Side chain changes in a minibinder for the macrophage colony-stimulating factor 1 receptor

The target is an Ig-like C2-type domain of the human macrophage colony-stimulating factor 1 receptor.

Target sequence: PWNVLAQEVVVFEDQDALLPCLLTDPVLEAGVSLVRVRGRPLMRHTNYSFSPWHGFTIHRAKFIQSQDYQCSALMGGRKVMSISIRLKVQK

Starting binder sequence: MELRLGDARVRLRVYESPSGRSYVVRADVERRGQARSIQAQIPKSKLPELKEELFRELERVLAALRGLLDPRDAREVARAARAYFERYLRSQ

In silico complex, binder last:
């Protein structure tokens, strides 16, 4: 249920990084989370938020958060994952 | 804005981020039935400092599309994106 508008995202350090994964149906918003690829948990202290209209935002992105991410939503009790988004945080 | 580079199609878009504090420059590349999109977010507070850095960063990210664009084409897209972004800024 994900529409990914960009698979690679470049931001500067300490800026909010927009990971543009949009839900194809906003009613699916419940159960959304951001994970690293292969289901790995986010690094400690990763602050993020979600908007069904814009996707996930990692707040005040740090260089070390330059990794590959997936957007996750629950659909019928099962996790449905987006394609991956590579985040590159520049100093 | 749209470019054709051989059999590749590239669409460039510039718009403000949801918060209004950054610009988003996105390149959508399509070639041989494959499509990939990249975006760069440029904070408004860094615009005076980013002239050549923006160009170099876009070129580096576009080079990650080597299955779709060779380095020469990636440089051309980055140059076009810079020019388009500069025109967009003047129109604001």

All structures and binding outcomes here are computed predictions, not measurements.

Problem 1. Binder V24, in strand 3, and L54, in helix 1, have no lasting target contact, while helix residue E53 grazes target F12. What do V24I, E53R and L54Y do?

Solution. They are expected to help and are carried forward. Binder R53 and Y54 both rest against target F12, R53 hydrogen-bonds to the backbone of target K91, and I24 brushes target L18. Better coverage of the F12 ring may explain the gain, though no change is isolated.

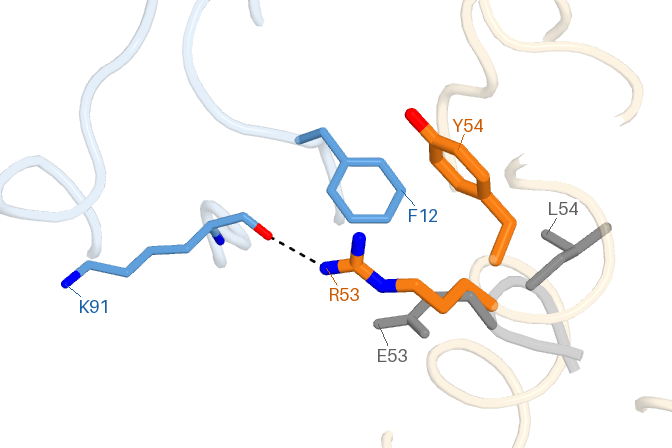
E53R and L54Y near target F12 and K91, with old side chains gray, new ones orange and target residues blue. Each close-up shows one of several predicted models, with close polar atoms joined by dashes; the text counts only contacts that most of the models share.

Problem 2. In binder strand 4, S37 pairs with the backbone of target Q7 and E8. Binder Q39 pairs with target E8 and V10, bonds to the L18 backbone and touches P20. Binder R53 meets target F12 and K91. How do S37A, Q39E and R53E fare?

Solution. This set is expected to hurt and is dropped. Strand pairing survives, but binder E39 loses target L18 and P20 while gaining A6, and E53 disengages. Glutamate cannot donate the hydrogen bonds that glutamine and arginine offered the target backbone, which may contribute.

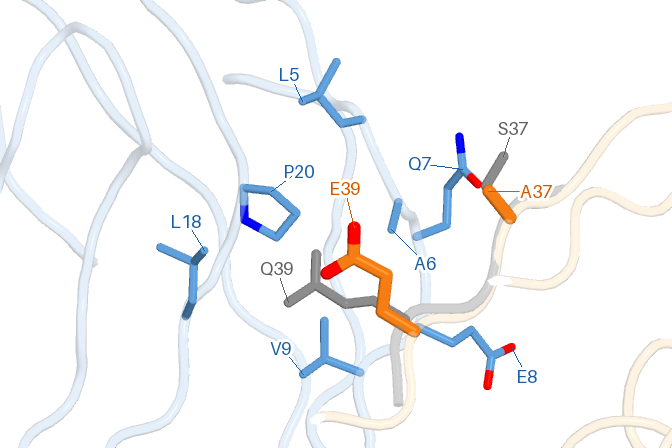
Q39E and S37A beside target L5 to V9, L18 and P20.

Problem 3. Binder I38, in strand 4, and V61, in helix 1, both touch target E8, while Q39 reaches target L18 and P20. What follows from I38F, Q39V and V61R?

Solution. The changes are expected to hurt greatly and are discarded. The binder has no reliable placement, so contacts cannot explain the loss.

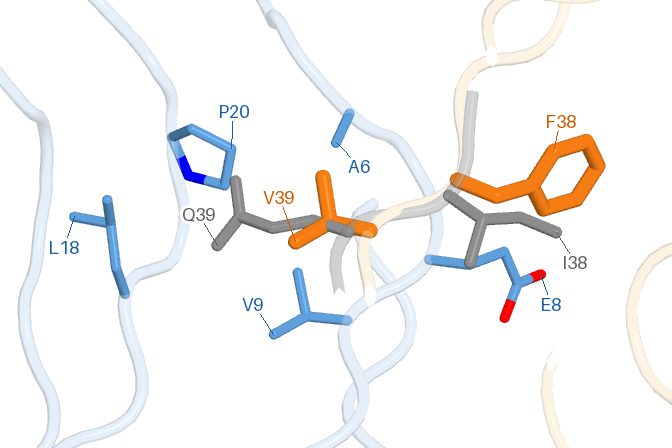
Q39V and I38F with target A6, E8, V9, L18 and P20.

Problem 4. Binder R36, in strand 4, forms a salt bridge with target E8. Binder Q39 still reaches target L18 and P20, and Y54 touches target F12. What about R36F, Q39Y and Y54L?

Solution. Together they are expected to help, giving a new best design so far. Binder Y39 keeps the strand pairing and spreads over target L5, A6, V9 and P20. Binder F36 lies against target Q7 and E8, and L54 maintains contact with target F12. A broad ring plausibly suits the nonpolar patch around V9, but it cannot take sole credit.

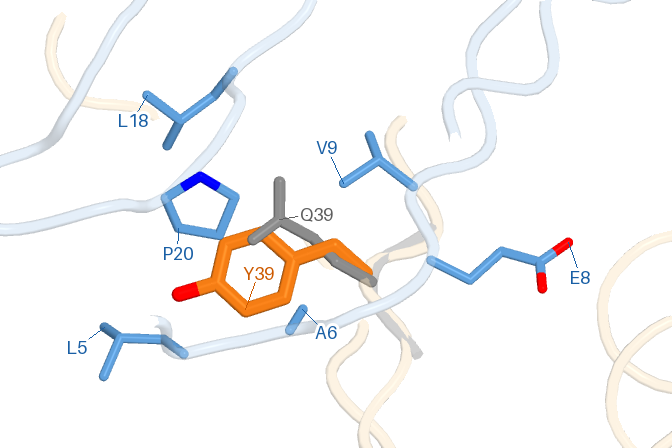
Q39Y among target L5, A6, E8, V9, L18 and P20.

Problem 5. Binder V14, in strand 2, makes no regular target contact. Binder F36 touches target Q7 and E8, and S37 pairs with their backbone while touching target A6. What is the effect of V14A, F36R and S37A?

Solution. This step is expected to help, and all three changes stay. Binder A37 keeps the serine's contacts, R36 touches target Q7, and Q41 gains a backbone hydrogen bond to target Q15. The serine hydroxyl seems unnecessary for a pairing made by backbone atoms, but the contacts do not clearly explain the gain.

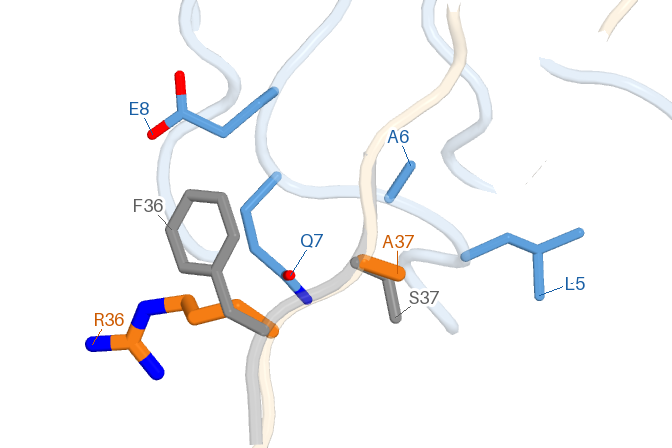
S37A and F36R alongside target L5, A6, Q7 and E8.

Problem 6. Binder E16, in strand 2, has no stable target partner, I38 touches target E8, and Y39 covers target L5, A6, V9, L18 and P20. Where do E16A, I38V and Y39N lead?

Solution. Little difference is expected, and the best design so far stands. Binder V38 still meets target E8, while N39 keeps only the strand pairing and target A6. Binder R26 now lies against target L5 and bonds to its backbone, perhaps offsetting the missing ring.

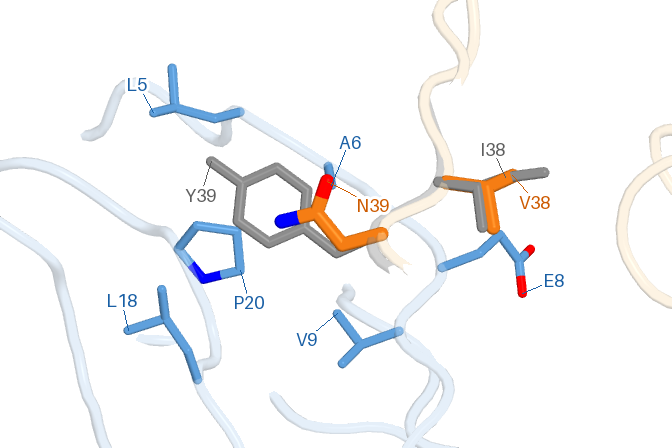
Y39N and I38V with target L5, A6, E8, V9, L18 and P20.

Problem 7. Binder loop residue S19 has no lasting target contact, Y39 covers the nonpolar patch, and L54 touches target F12. What happens with S19D, Y39N and L54Y?

Solution. The combination is expected to hurt and is set aside. Binder N39 again gives up most of the patch, Y54 adds a hydrogen bond to target Q15, and D19 lands near target D16. Since Y39N was tolerated in step 6, repulsion between the aspartates is a plausible cause.

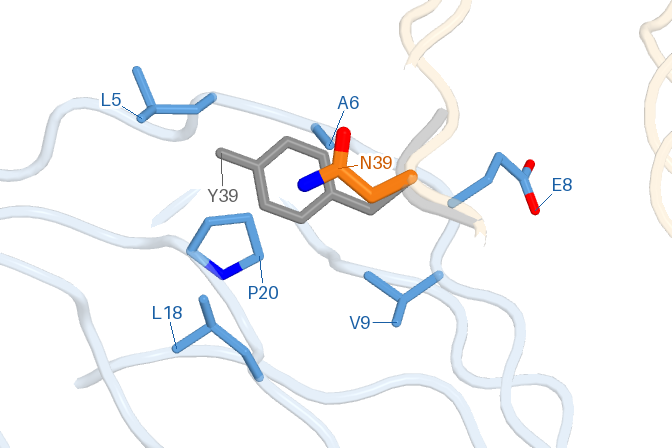
Y39N facing target L5, A6, E8, V9, L18 and P20.

Problem 8. Binder Q41, in strand 4, pairs with target V10, touches V11 and L18, and hydrogen-bonds to Q15 and the L18 backbone. Binder R26, in strand 3, grazes target L5, and V61 meets target E8 and K88. How does the design respond to R26M, Q41Y and V61K?

Solution. They are expected to hurt severely, and none is kept. No dependable bound structure emerges, so disruption of the glutamine's bonding is only one possibility.

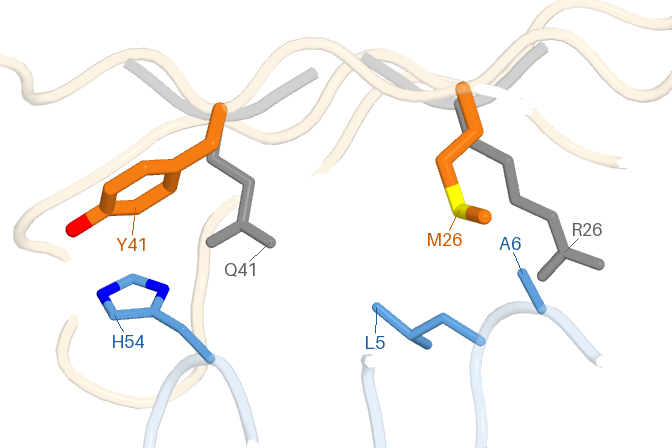
Q41Y and R26M with target L5, A6 and H54, the old binder overlaid on the new pose.

Problem 9. Binder S22, in strand 3, hydrogen-bonds to target Q15. Binder A35, in strand 4, skims target Q7, and E76, in helix 2, is outside the interface. What comes of S22A, A35E and E76A?

Solution. The expected effect is neutral, and the changes are not adopted. Binder A22 loses the bond to target Q15, while E35 and A76 remain peripheral. That serine bond appears dispensable.

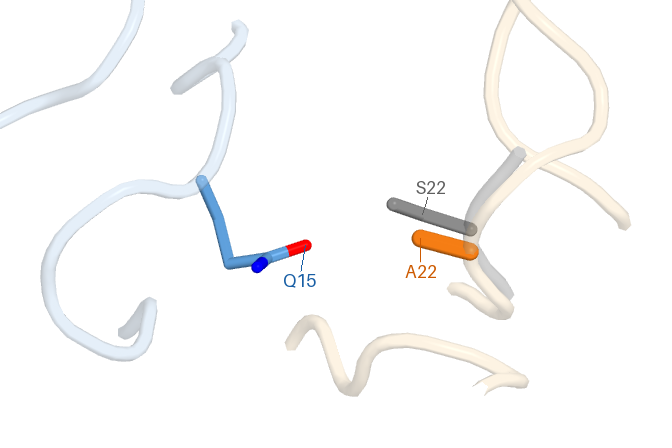
S22A beside target Q15.

Problem 10. Binder R36 touches target Q7, Y39 covers the nonpolar patch, and R53 meets target F12 and K91. What do R36F, Y39V and R53F bring?

Solution. Expected to hurt badly, they are rejected, and the binder's position becomes uncertain. F36 was compatible with step 4, so suspicion falls more on valine's short reach or the loss of the hydrogen-bonding side chain at 53.

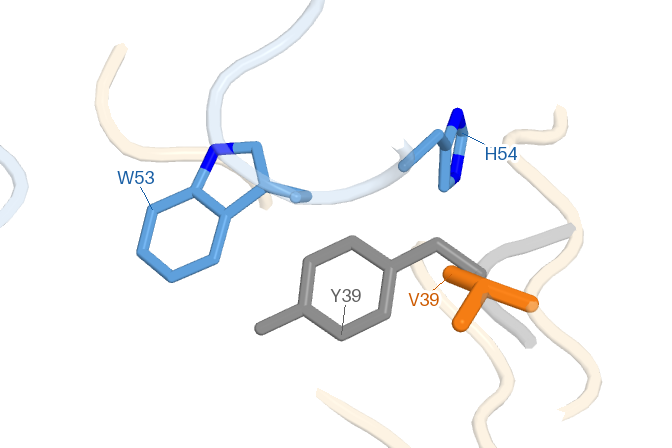
Y39V with target W53 and H54, the old binder overlaid on the new pose.

Problem 11. In binder strand 4, A40 lightly touches target V10, and I42 brushes target F12 and Q15. Binder loop residue K46 has no regular target partner. What about A40Y, I42Q and K46R?

Solution. This set is expected to hurt greatly and is dropped. There is no trustworthy pose to inspect. A bulky ring at 40 or a polar group at 42 might disturb how the strand sits against the binder's core.

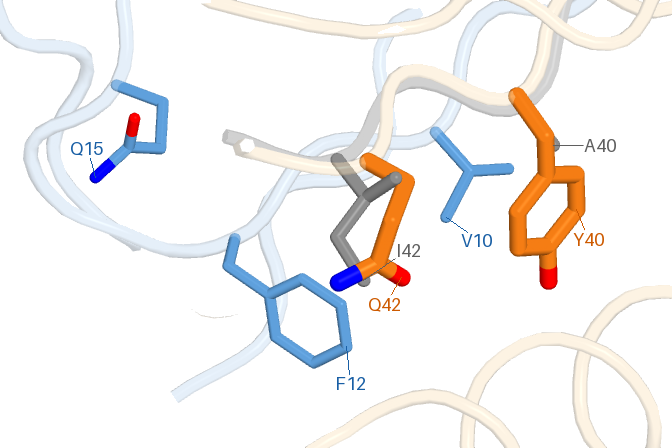
A40Y and I42Q with target V10, F12 and Q15.

Problem 12. Binder R36 touches target Q7, Y39 lies across the nonpolar patch, and E57, in helix 1, meets target Q90. How do R36L, Y39R and E57H turn out?

Solution. They are expected to hurt substantially and are not retained. Arginine's charge may suit the patch poorly, but the modelled placement is too uncertain to show this.

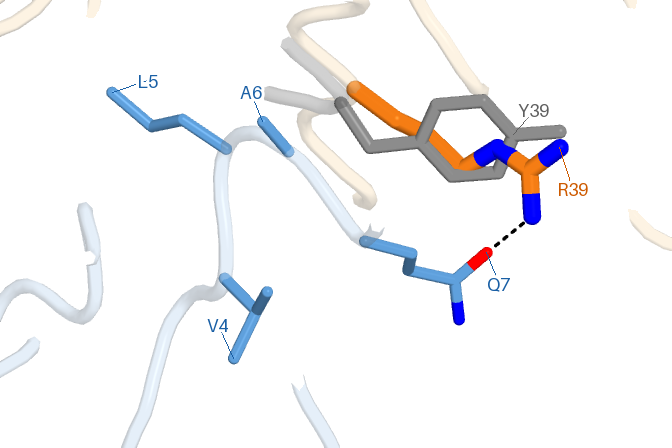
Y39R with target V4, L5, A6 and Q7, the old binder overlaid on the new pose.

Problem 13. Binder A37 touches target A6, Q41 bonds to target V10, Q15 and L18, and R53 meets target F12 and K91. What results from A37T, Q41Y and R53M?

Solution. The step is expected to hurt sharply, so the best design so far remains. Binder T37 adds contact with target L5, and Y41 lies against target V9, V11 and L18 but loses the Q15 and L18 hydrogen bonds. Binder M53 keeps target F12 without the K91 bond, and binder R60 approaches the like-charged target K88. Nonpolar contact seems a poor substitute for the lost bonds.

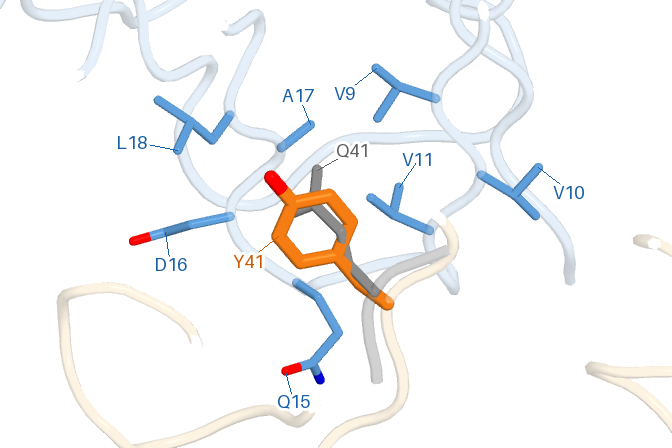
Q41Y among target V9 to V11 and Q15 to L18.

Problem 14. Binder loop residue P18 rests on target L18 and H54, Q41 bonds to the target L18 backbone, and binder loop residue L65 grazes target E8. What do P18S, Q41F and L65R do?

Solution. These changes are expected to hurt heavily and are discarded. No reliable pose explains why, although phenylalanine cannot reproduce the hydrogen bonding of glutamine's amide.

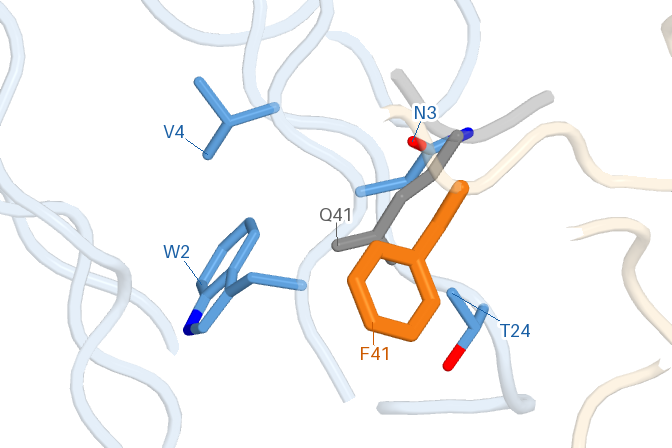
Q41F with target W2, N3, V4 and T24, the old binder overlaid on the new pose.

Problem 15. Binder P18 touches target L18 and H54, A35 skims target Q7, and P43, in strand 4, meets target Q15. What follows from P18T, A35G and P43L?

Solution. They are expected to hurt and are left behind. Binder T18 hydrogen-bonds to target H54 but loses L18, G35 disengages, and L43 still meets target Q15. Removing prolines and adding glycine may make the backbone too flexible.

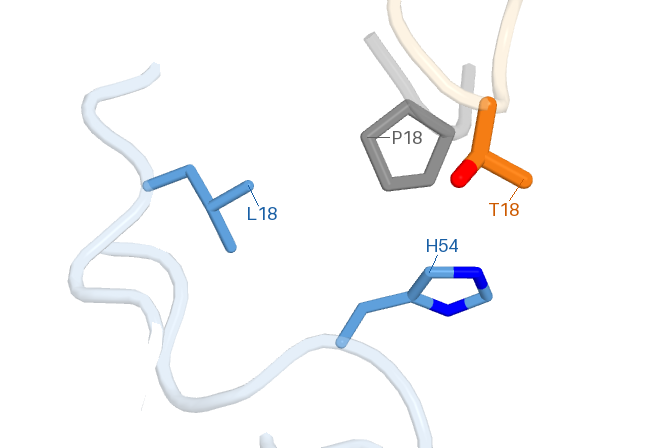
P18T beside target L18 and H54.

Problem 16. Binder Q41 engages target V10, V11, Q15 and L18. Binder K46 has no lasting target contact, and L50, in helix 1, touches target F12. How do Q41S, K46N and L50T fare?

Solution. The trio is expected to hurt greatly and is not kept. The binder shifts to a different pose, where S41 holds only target Q15 and T50 leaves target F12. The shorter side chains probably cannot reach the surfaces that supported the earlier arrangement.

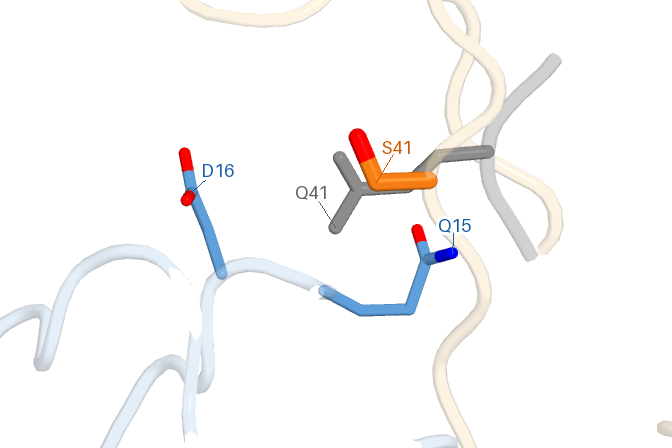
Q41S with target Q15 and D16, the old binder overlaid on the new pose.

Problem 17. Binder I38 touches target E8, Y39 spans the nonpolar patch, and L54 meets target F12. What happens with I38V, Y39E and L54F?

Solution. Predicted binding is about unchanged, and the best design so far is retained. Binder V38 and F54 keep their partners, while E39 preserves only the strand pairing and target A6. Closer contact of binder R26 with target L5, and binder I42 with target F12, may compensate.

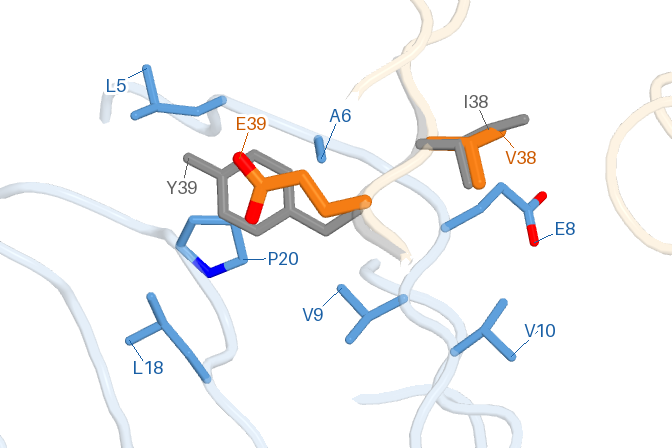
Y39E and I38V with target L5, A6, E8 to V10, L18 and P20.

Problem 18. Binder I38 meets target E8, Y39 covers the patch, and E49, in helix 1, has no stable target partner. Where do I38A, Y39V and E49R lead?

Solution. They are expected to hurt severely and are rejected. Binder A38 only grazes target A6 and E8, V39 keeps just A6 and V9 of the patch, and R49 finds no target partner. Binder Q41 also loses its bond to target Q15 and its close fit against L18. Shrinking neighbouring side chains may leave the strand poorly supported.

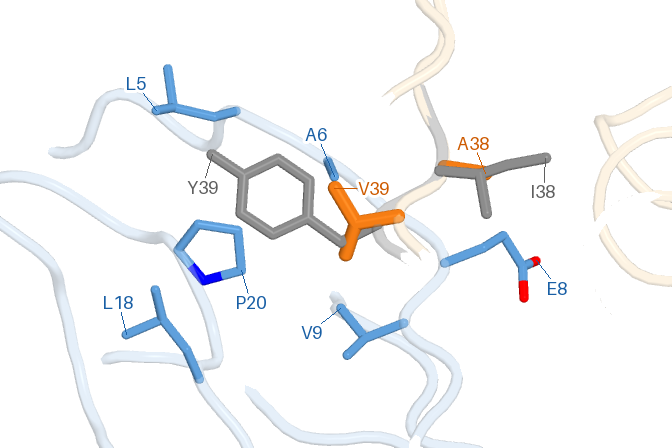
Y39V and I38A with target L5, A6, E8, V9, L18 and P20.

The best design overall comes from step 5 and carries V14A, V24I, S37A, Q39Y and E53R. It is predicted to bind far better than the start, with a confidently modelled interface.

Final binder sequence: MELRLGDARVRLRAYESPSGRSYIVRADVERRGQARAIYAQIPKSKLPELKERLFRELERVLAALRGLLDPRDAREVARAARAYFERYLRSQ

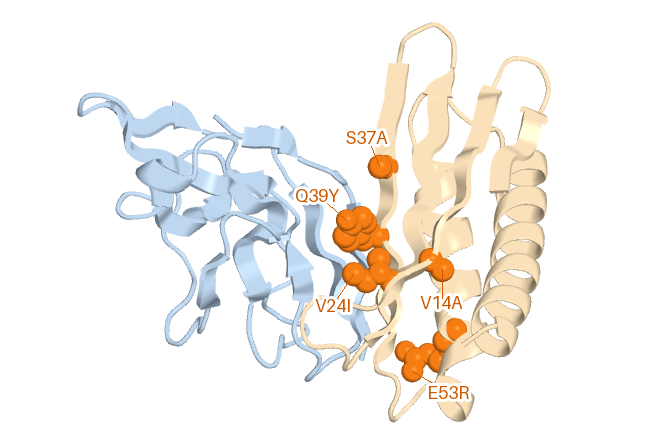
The final complex, with the target pale blue, the binder pale orange and side chains that differ from the start as orange spheres.

The predictions favor a binder strand whose positions 37, 39 and 41 pair with the backbone of target Q7, E8 and V10. Alanine suffices at 37, and isoleucine or valine suits 38. Tyrosine at 39 covers the nonpolar patch most fully, though asparagine and glutamate are tolerated in some combinations. Glutamine is favored at 41, where it reaches the target L18 backbone, and every set replacing it is expected to hurt greatly.

Around that strand, the predictions favor nonpolar side chains at binder 50 and 54 against target F12, arginine at 53 reaching the target K91 backbone, and proline at 18 against target L18 and H54. They disfavor sets with valine or arginine at 39, alanine at 38, a bulky 40 with a polar 42, or an added negative charge near target D16. Because the changes came in groups, each preference for a single position remains an inference.